# Side-chain recognition between a nanobody and a TetR/AcrR regulator

The target is a TetR/AcrR family transcriptional regulator from Actinomycetes.

Target sequence: MPTASPDARSTSDRGPGRPPVPLERIVSAALRIVDEEGAEALTLRSLAARLKGSTATLYRHFSDRAALIRAVVDQVFGEVELDETLLTQATWDVSLRHVAEAMFATLQAHRNVAPLLLADFPSGPHAVGLRERTLEVLQQRGFEPDEALLTYATLARHVLGFGMQVPRQASLAGPGGAASSVDPTTARGSTARPPGSIDLVEEFRYGLTLMIEGLSNRHESPRSNHDDQAL

Starting nanobody, numbered sequentially along the chain: EVQLVESGGGTVQPGGSLRLSCEVSGTFGFIHKMGWDRQAPGKQRELVATISDSGRTKYADSVKGRFAISRDKDKNTVYLEMNNLKPEDTAVYYCDVLTGSYNTGEFTDSWGQGTQVTVSS

This is the structural model for those sequences.
């Protein structure tokens, strides 16, 4: 029988030590900081605080803030959802519009990421993969390699330019803005969109249509210009 | 450093089949693309097949329909299934990998020592 046991509080206390946080979770937490608090809130220190870890652990993955930003941007490109039927079974203009719309929708879901794209070229596997896929789709339809590259570059910058406007749309009425000088009343007719203003999505899509129409003239019907009879 | 170990080469008769494998290990940020090159005696090295991180494949025209590339992401291993082999497929086959780093933004191309494939009667 028992046992007046000596004190049974043996050394069952565990020392510190947790499994390493997977890189994907680190980058997801970083993206969440940007989405919730803006790009300027993202630092190695603020990320360590969010993860309840140390900055030393993060430096094993990222040498500086620029490396962290590259990973966050690439995570966003990894969220671009492409419909493979539209890429493989539609005409190149429909495929190209689909790529642009998918990229734009993704930037709209991560409105604070667009300013980070100006800091560095996209260089991660998702961003490079998206470019390579788009070039392949175009080249399979007869685009020469240099033309495909210029087309993608132009498209991507159109998407980025409009994606950047969303975080800054609230500042369109900043100092010297016409809205602040025109409407002294707060009538319901004076909502945030004055009469005659154009929605950014409409502008994006209009510009996209113009680019695609211009490409159609250059790619599919060079002889449709009767000016070949040249004067 | 990245280390690549190829296996599965050998000698086979025309019309035969072989399966190459390549395990990638070492230190890298991410794998962007994996693939196989080959070099026949007295010839320049040529691309045979690639597979991207998303699983998209490409093939040289000379091997389309006969070769199939695949990968196992959990093992960082790429495979090349070679069917209906011809004497002109005789070469040293090199595994290659394109890795990248978020720290530098640069890509690094690495390849292994090669494995011999010989197709002879």

Every structure and outcome here is a computed prediction, not a laboratory measurement.

## 1. F107Q

F107, in the binder's CDR3 loop, rests against target V128, and the replacement exchanges its ring for a polar amide. The calculation has no clear preference, so the starting design stays.

Q107 only grazes target S123 and V128, while binder H32 trades its hydrogen bond to target E132 for one to the S123 backbone. The rearranged contacts may offset the lost hydrophobic packing.

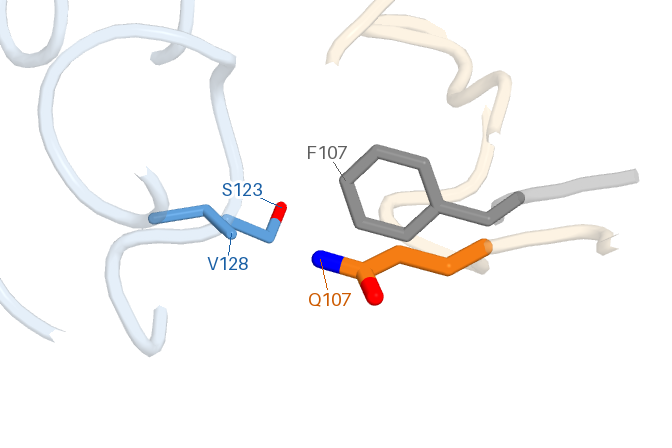
F107Q beside target S123 and V128, with the old side chain gray, the new one orange and target residues blue. Dashes in these pictures mark polar contacts in a single prediction; a bond that most other predictions lack is treated as absent in the text.

## 2. H32Y + N103G + F107V

In CDR1, H32 touches target V128 and hydrogen-bonds to E132. In CDR3, N103 lies against target F62 and S63 and hydrogen-bonds to S63 and R70, while F107 meets target V128. The combination is disfavored and set aside.

The binder can no longer be placed with confidence. Tyrosine may fit the histidine site poorly, and glycine and valine both remove contact surface, but these effects cannot be separated.

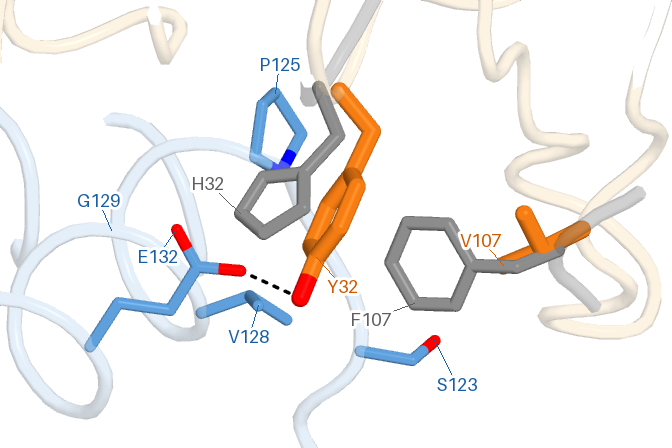
H32Y and F107V with target S123, P125, V128, G129 and E132.

## 3. F30E + G105S

F30 in CDR1 covers target G124 and P125, and G105 in CDR3 just brushes target S123. The calculation favors this pair of replacements, giving a new best design so far.

The binder shifts. E30 hydrogen-bonds to target H61, and S105 to target R70. CDR2 gains contacts with target P22, L23 and E24, while binder H32 leaves target V128 and E132, and binder R56 escapes the like charge of target R133. New hydrogen bonds and reduced repulsion could both contribute, and neither replacement can be credited alone.

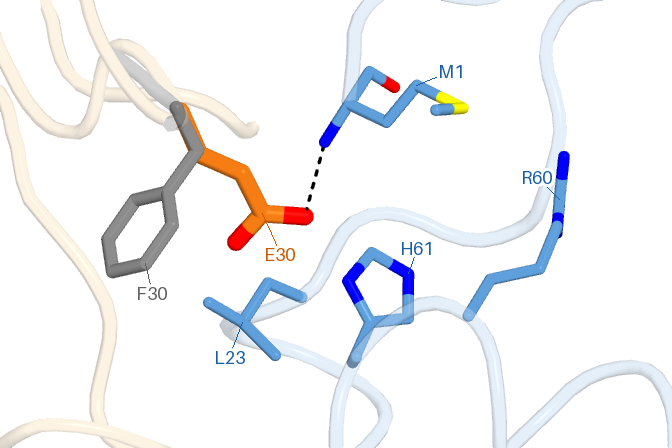
F30E, with the two binders superimposed, near target L23, R60 and H61.

## 4. S52D + L98N + S105D

S52 in CDR2 hydrogen-bonds to target E24. In CDR3, L98 leans on target P125 and S105 bonds to target R70. This design is strongly disfavored, and none of it is kept.

No reliable binding geometry emerges. Aspartate at binder position 52 would probably repel target E24, and asparagine offers a proline ring less nonpolar surface than leucine does. Any attraction between binder D105 and target R70 is apparently not enough to compensate.

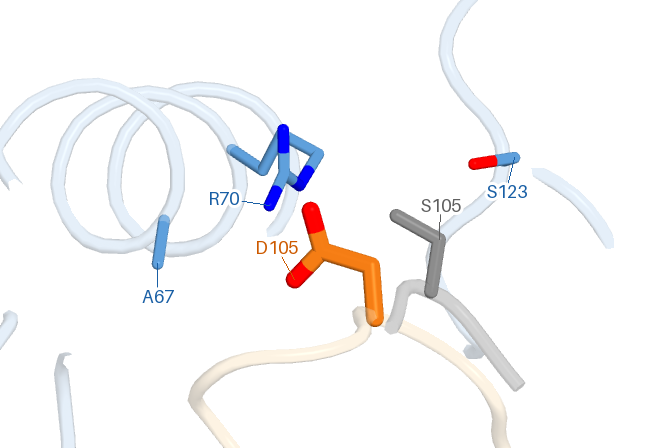
S105D, overlaid on the earlier pose, with target A67, R70 and S123.

## 5. S52W + S105I

The same two binder serines, partners of target E24 and R70, become bulky hydrophobic residues. The calculation strongly disfavors the change, so both serines stay.

The binder's placement is again uncertain. Each replacement removes a hydroxyl and adds bulk beside a charged target residue, making lost hydrogen bonds and crowding plausible causes.

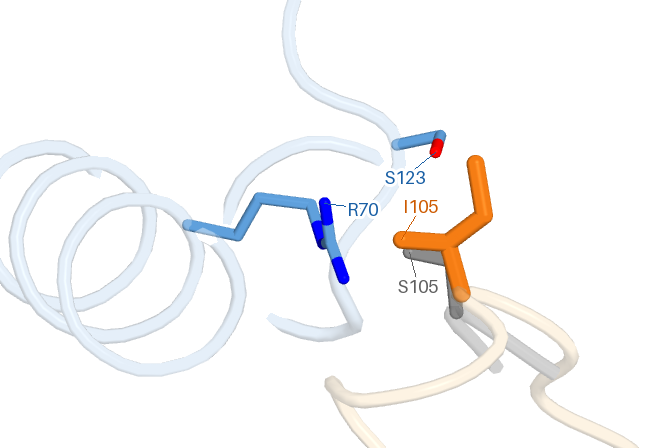
S105I next to target R70 and S123.

## 6. S54G

S54 in CDR2 touches target P22 and E24, hydrogen-bonding to the latter through both side chain and backbone. Glycine is favored here and joins E30 and S105 in the best design so far.

G54 retains only the backbone bond to target E24, so the contacts do not explain the gain. One possibility is that glycine lets the CDR2 turn adopt a less strained shape.

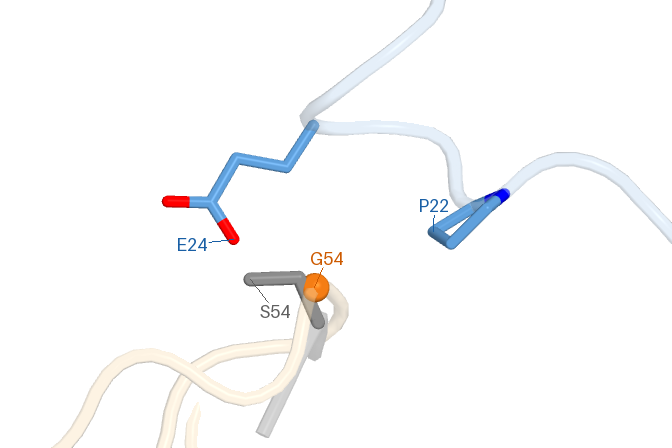
S54G alongside target P22 and E24.

## 7. G100Y

G100 in CDR3 has no lasting contact with the target, and the replacement gives it an aromatic ring. The design comes out about level with the best so far and is not adopted.

Y100 lies across target S123, G124 and P125, and the binder moves. Its K33 gains a salt bridge to target E132 and its F107 meets target V128. However, binder E30 and S52 lose their bonds to target H61 and E24, and binder R56 approaches the positive target R133. Gains and losses appear to cancel.

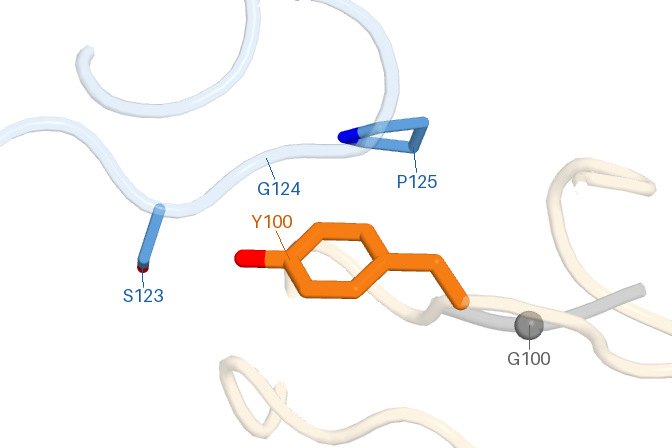
G100Y with target S123, G124 and P125.

## 8. E30F + G54E

Binder E30 rests on target H61 and hydrogen-bonds to it, while the backbone of binder G54 bonds to target E24. Replacing both is strongly disfavored, and the best design so far stands.

The prediction settles on no dependable pose. Phenylalanine cannot reproduce the glutamate's hydrogen bond, and an acid at binder position 54 may be repelled by target E24.

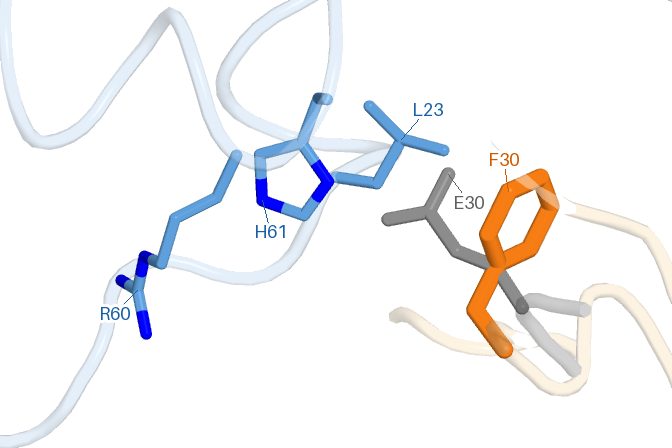
E30F, overlaid on the earlier pose, near target L23, R60 and H61.

## 9. G29F + E30F + S105D

G29 in CDR1 makes no consistent contact, whereas binder E30 and S105 hydrogen-bond to the target, the first to H61 and the second to R70 and S123. The calculation strongly disfavors this design, which is dropped.

Without a trustworthy pose, no contacts can be assigned to the new rings. Disturbing two polar anchors together is a likely cause, although the share of each replacement is unknown.

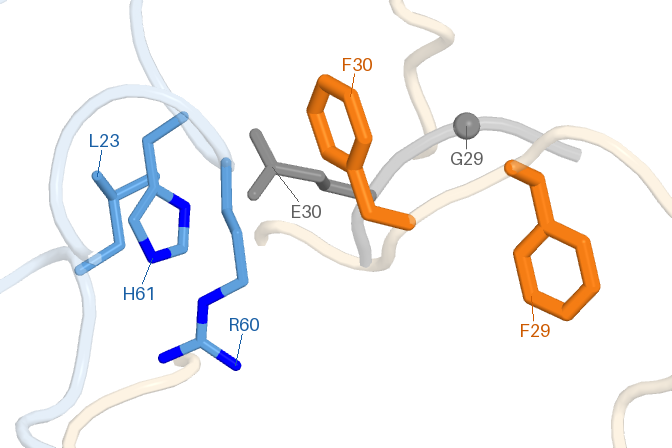
G29F and E30F, overlaid on the earlier pose, with target L23, R60 and H61.

## 10. E30F

Binder E30, the partner of target H61, returns to its starting phenylalanine with nothing else altered. This single replacement is strongly disfavored, so glutamate stays.

The binder loses its well-defined placement, which suggests that the current pose depends on E30. This replacement could by itself account for designs 8 and 9. Yet F30 packs against the target in the starting design, which lacks G54 and S105, so its effect seems to depend on the surrounding sequence.

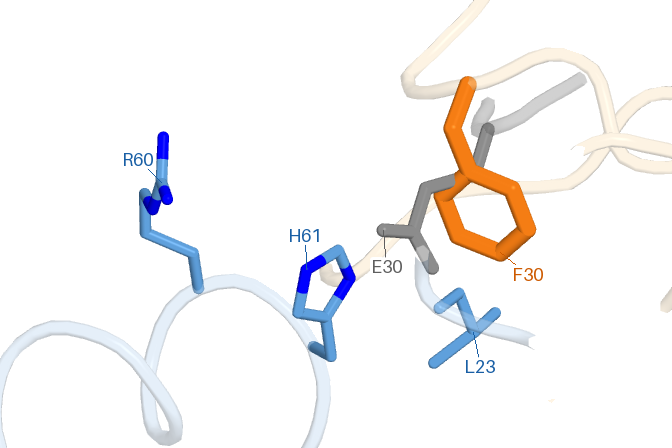
E30F, superimposed on the earlier pose, beside target L23, R60 and H61.

## 11. E30L + S105A

Nonpolar side chains take the places of binder E30, bonded to target H61, and binder S105, bonded to target R70 and S123. The pair is strongly disfavored by the calculation and discarded.

L30 still touches target H61 and A105 skims target R70, but their hydrogen bonds are gone, as is a salt bridge from binder R56 to target E24. Nonpolar contact appears to be a poor substitute for polar pairing in this pose.

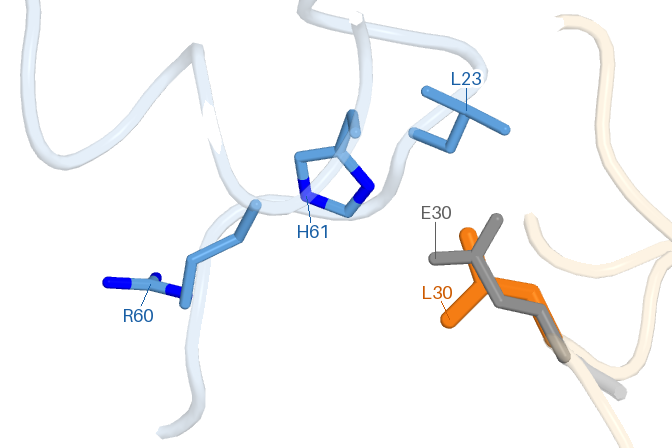
E30L with target L23, R60 and H61.

## 12. E30Q + N103Q

Binder E30, paired with target H61, loses its charge. Binder N103, which contacts target F62, S63 and R70, grows by one methylene group. The calculation strongly disfavors the result, and neither replacement is retained.

Q30 rests on target L23 instead of bonding to H61. Q103 keeps the hydrogen bonds to target S63 and R70 but no longer packs against F62. Either loss may matter, so even chemically similar residues need not be interchangeable.

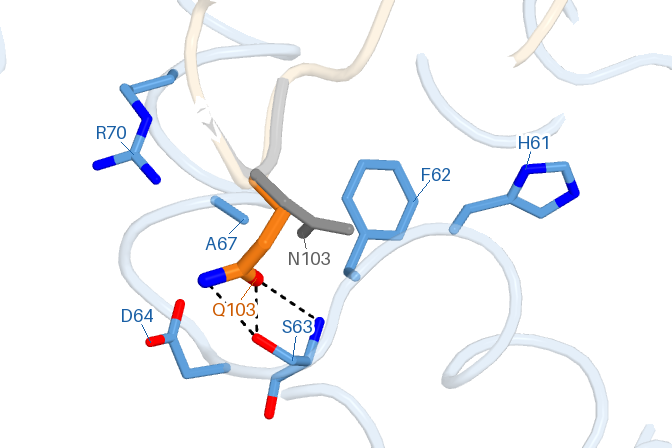
N103Q among target H61, F62, S63, D64, A67 and R70.

## 13. D53N + G54Y + N103S

In CDR2, D53 touches target P22 and bonds to the L23 backbone, while G54 bonds to target E24. Binder N103 sits against target F62 and S63. This design is disfavored, leaving the best so far unchanged.

The pose shifts, N53 disengages, and Y54 touches target E24 without the backbone bond. Binder S52 also loses its bond to that glutamate. S103 hydrogen-bonds to target H61, S63 and R70 but lacks the asparagine's packing. A loosened CDR2 is a plausible cause, though the smaller residue at 103 may contribute.

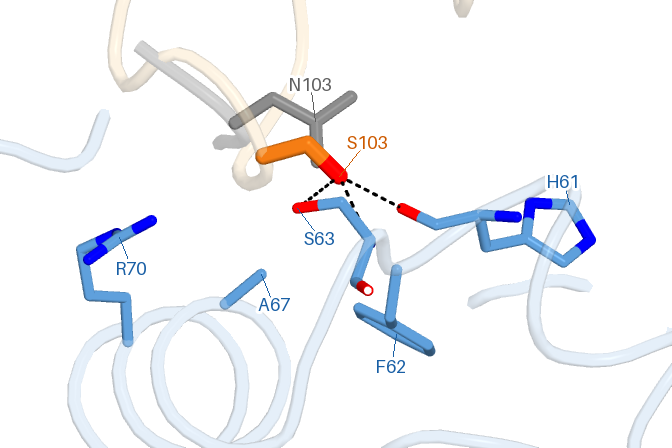
N103S with target H61, F62, S63, A67 and R70.

## 14. G29F + E30F + G100Y

Aromatic residues replace binder G29 and G100, neither in steady contact with the target, and binder E30, which holds target H61. The calculation favors the combination, and it becomes the best design so far.

The binder repositions. F29 nestles against target L23, H61 and F62, F30 against target P125 and H126, and Y100 against target G124 and P125. Binder H32 regains its bond to target E132, while CDR2 gives up hydrogen bonds to target L23 and E24.

Alone, E30F is strongly disfavored and G100Y is neutral, and G29F + E30F is strongly disfavored alongside S105D. The rings therefore probably cooperate, with F29 occupying the site vacated by E30 while the other two gather around target P125.

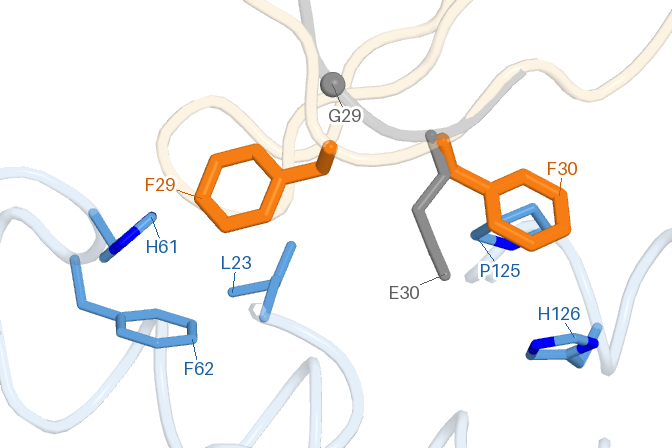
G29F and E30F, with the two binders superimposed, near target L23, H61, F62, P125 and H126.

## 15. F29Y + Y100F + Y102N

Binder F29 contacts target L23, H61 and F62, and binder Y100 covers target G124 and P125. Y102 in CDR3 packs against target R70, A71, D74 and P125, hydrogen-bonding to D74 and, through its backbone, to R70. The three replacements together are strongly disfavored and are not kept.

No convincing pose remains. Losing the broadly engaged Y102 ring is a likely reason, but adding a hydroxyl at binder position 29 or removing one at 100 could also matter.

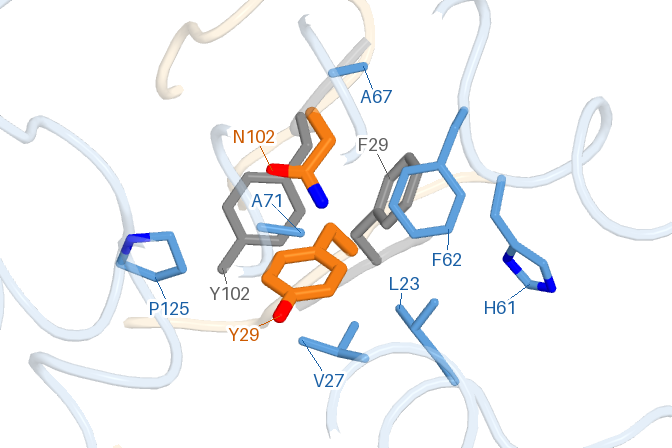
Y102N and F29Y with target L23, V27, H61, F62, A67, A71 and P125.

## The resulting nanobody

Design 14 is the best overall, differing from the start by G29F + S54G + G100Y + G105S. The calculation strongly favors it over the starting design, although its predicted interface is only moderately confident.

Final sequence: EVQLVESGGGTVQPGGSLRLSCEVSGTFFFIHKMGWDRQAPGKQRELVATISDGGRTKYADSVKGRFAISRDKDKNTVYLEMNNLKPEDTAVYYCDVLTYSYNTSEFTDSWGQGTQVTVSS

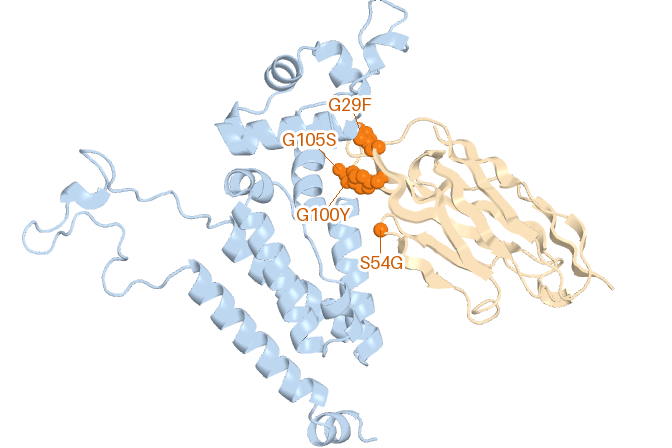
The whole final complex, with the target pale blue, the binder pale orange and the side chains that differ from the start as orange spheres.

## What this target wants from a binder

The predictions favor aromatic packing on two target patches: L23, H61 and F62, covered by binder F29, and the stretch from G124 to V128, covered by binder F30, H32, Y100 and F107. Of these, position 107 tolerates glutamine, at least in the starting design.

Polar partners complete the modelled interface. Binder H32 and K33 engage target E132, and binder R56 pairs with target E136 despite the nearby R133. In CDR3, the Y102 ring and hydroxyl, the short N103 amide and the small, polar S105 together serve target F62, S63, R70 and D74. These roles are inferred from contacts rather than isolated replacements. Glycine at binder position 54 is favored in the pose where CDR2 meets target E24, but makes no steady contact in the final one.

The calculation disfavors the combinations that shrink Y102, alter N103, make S105 nonpolar or acidic, or place acids or large rings in CDR2 beside target E24. Binder position 30 is best chosen together with its partners: the predictions favor glutamate when it faces target H61, and phenylalanine when F29 and Y100 accompany it.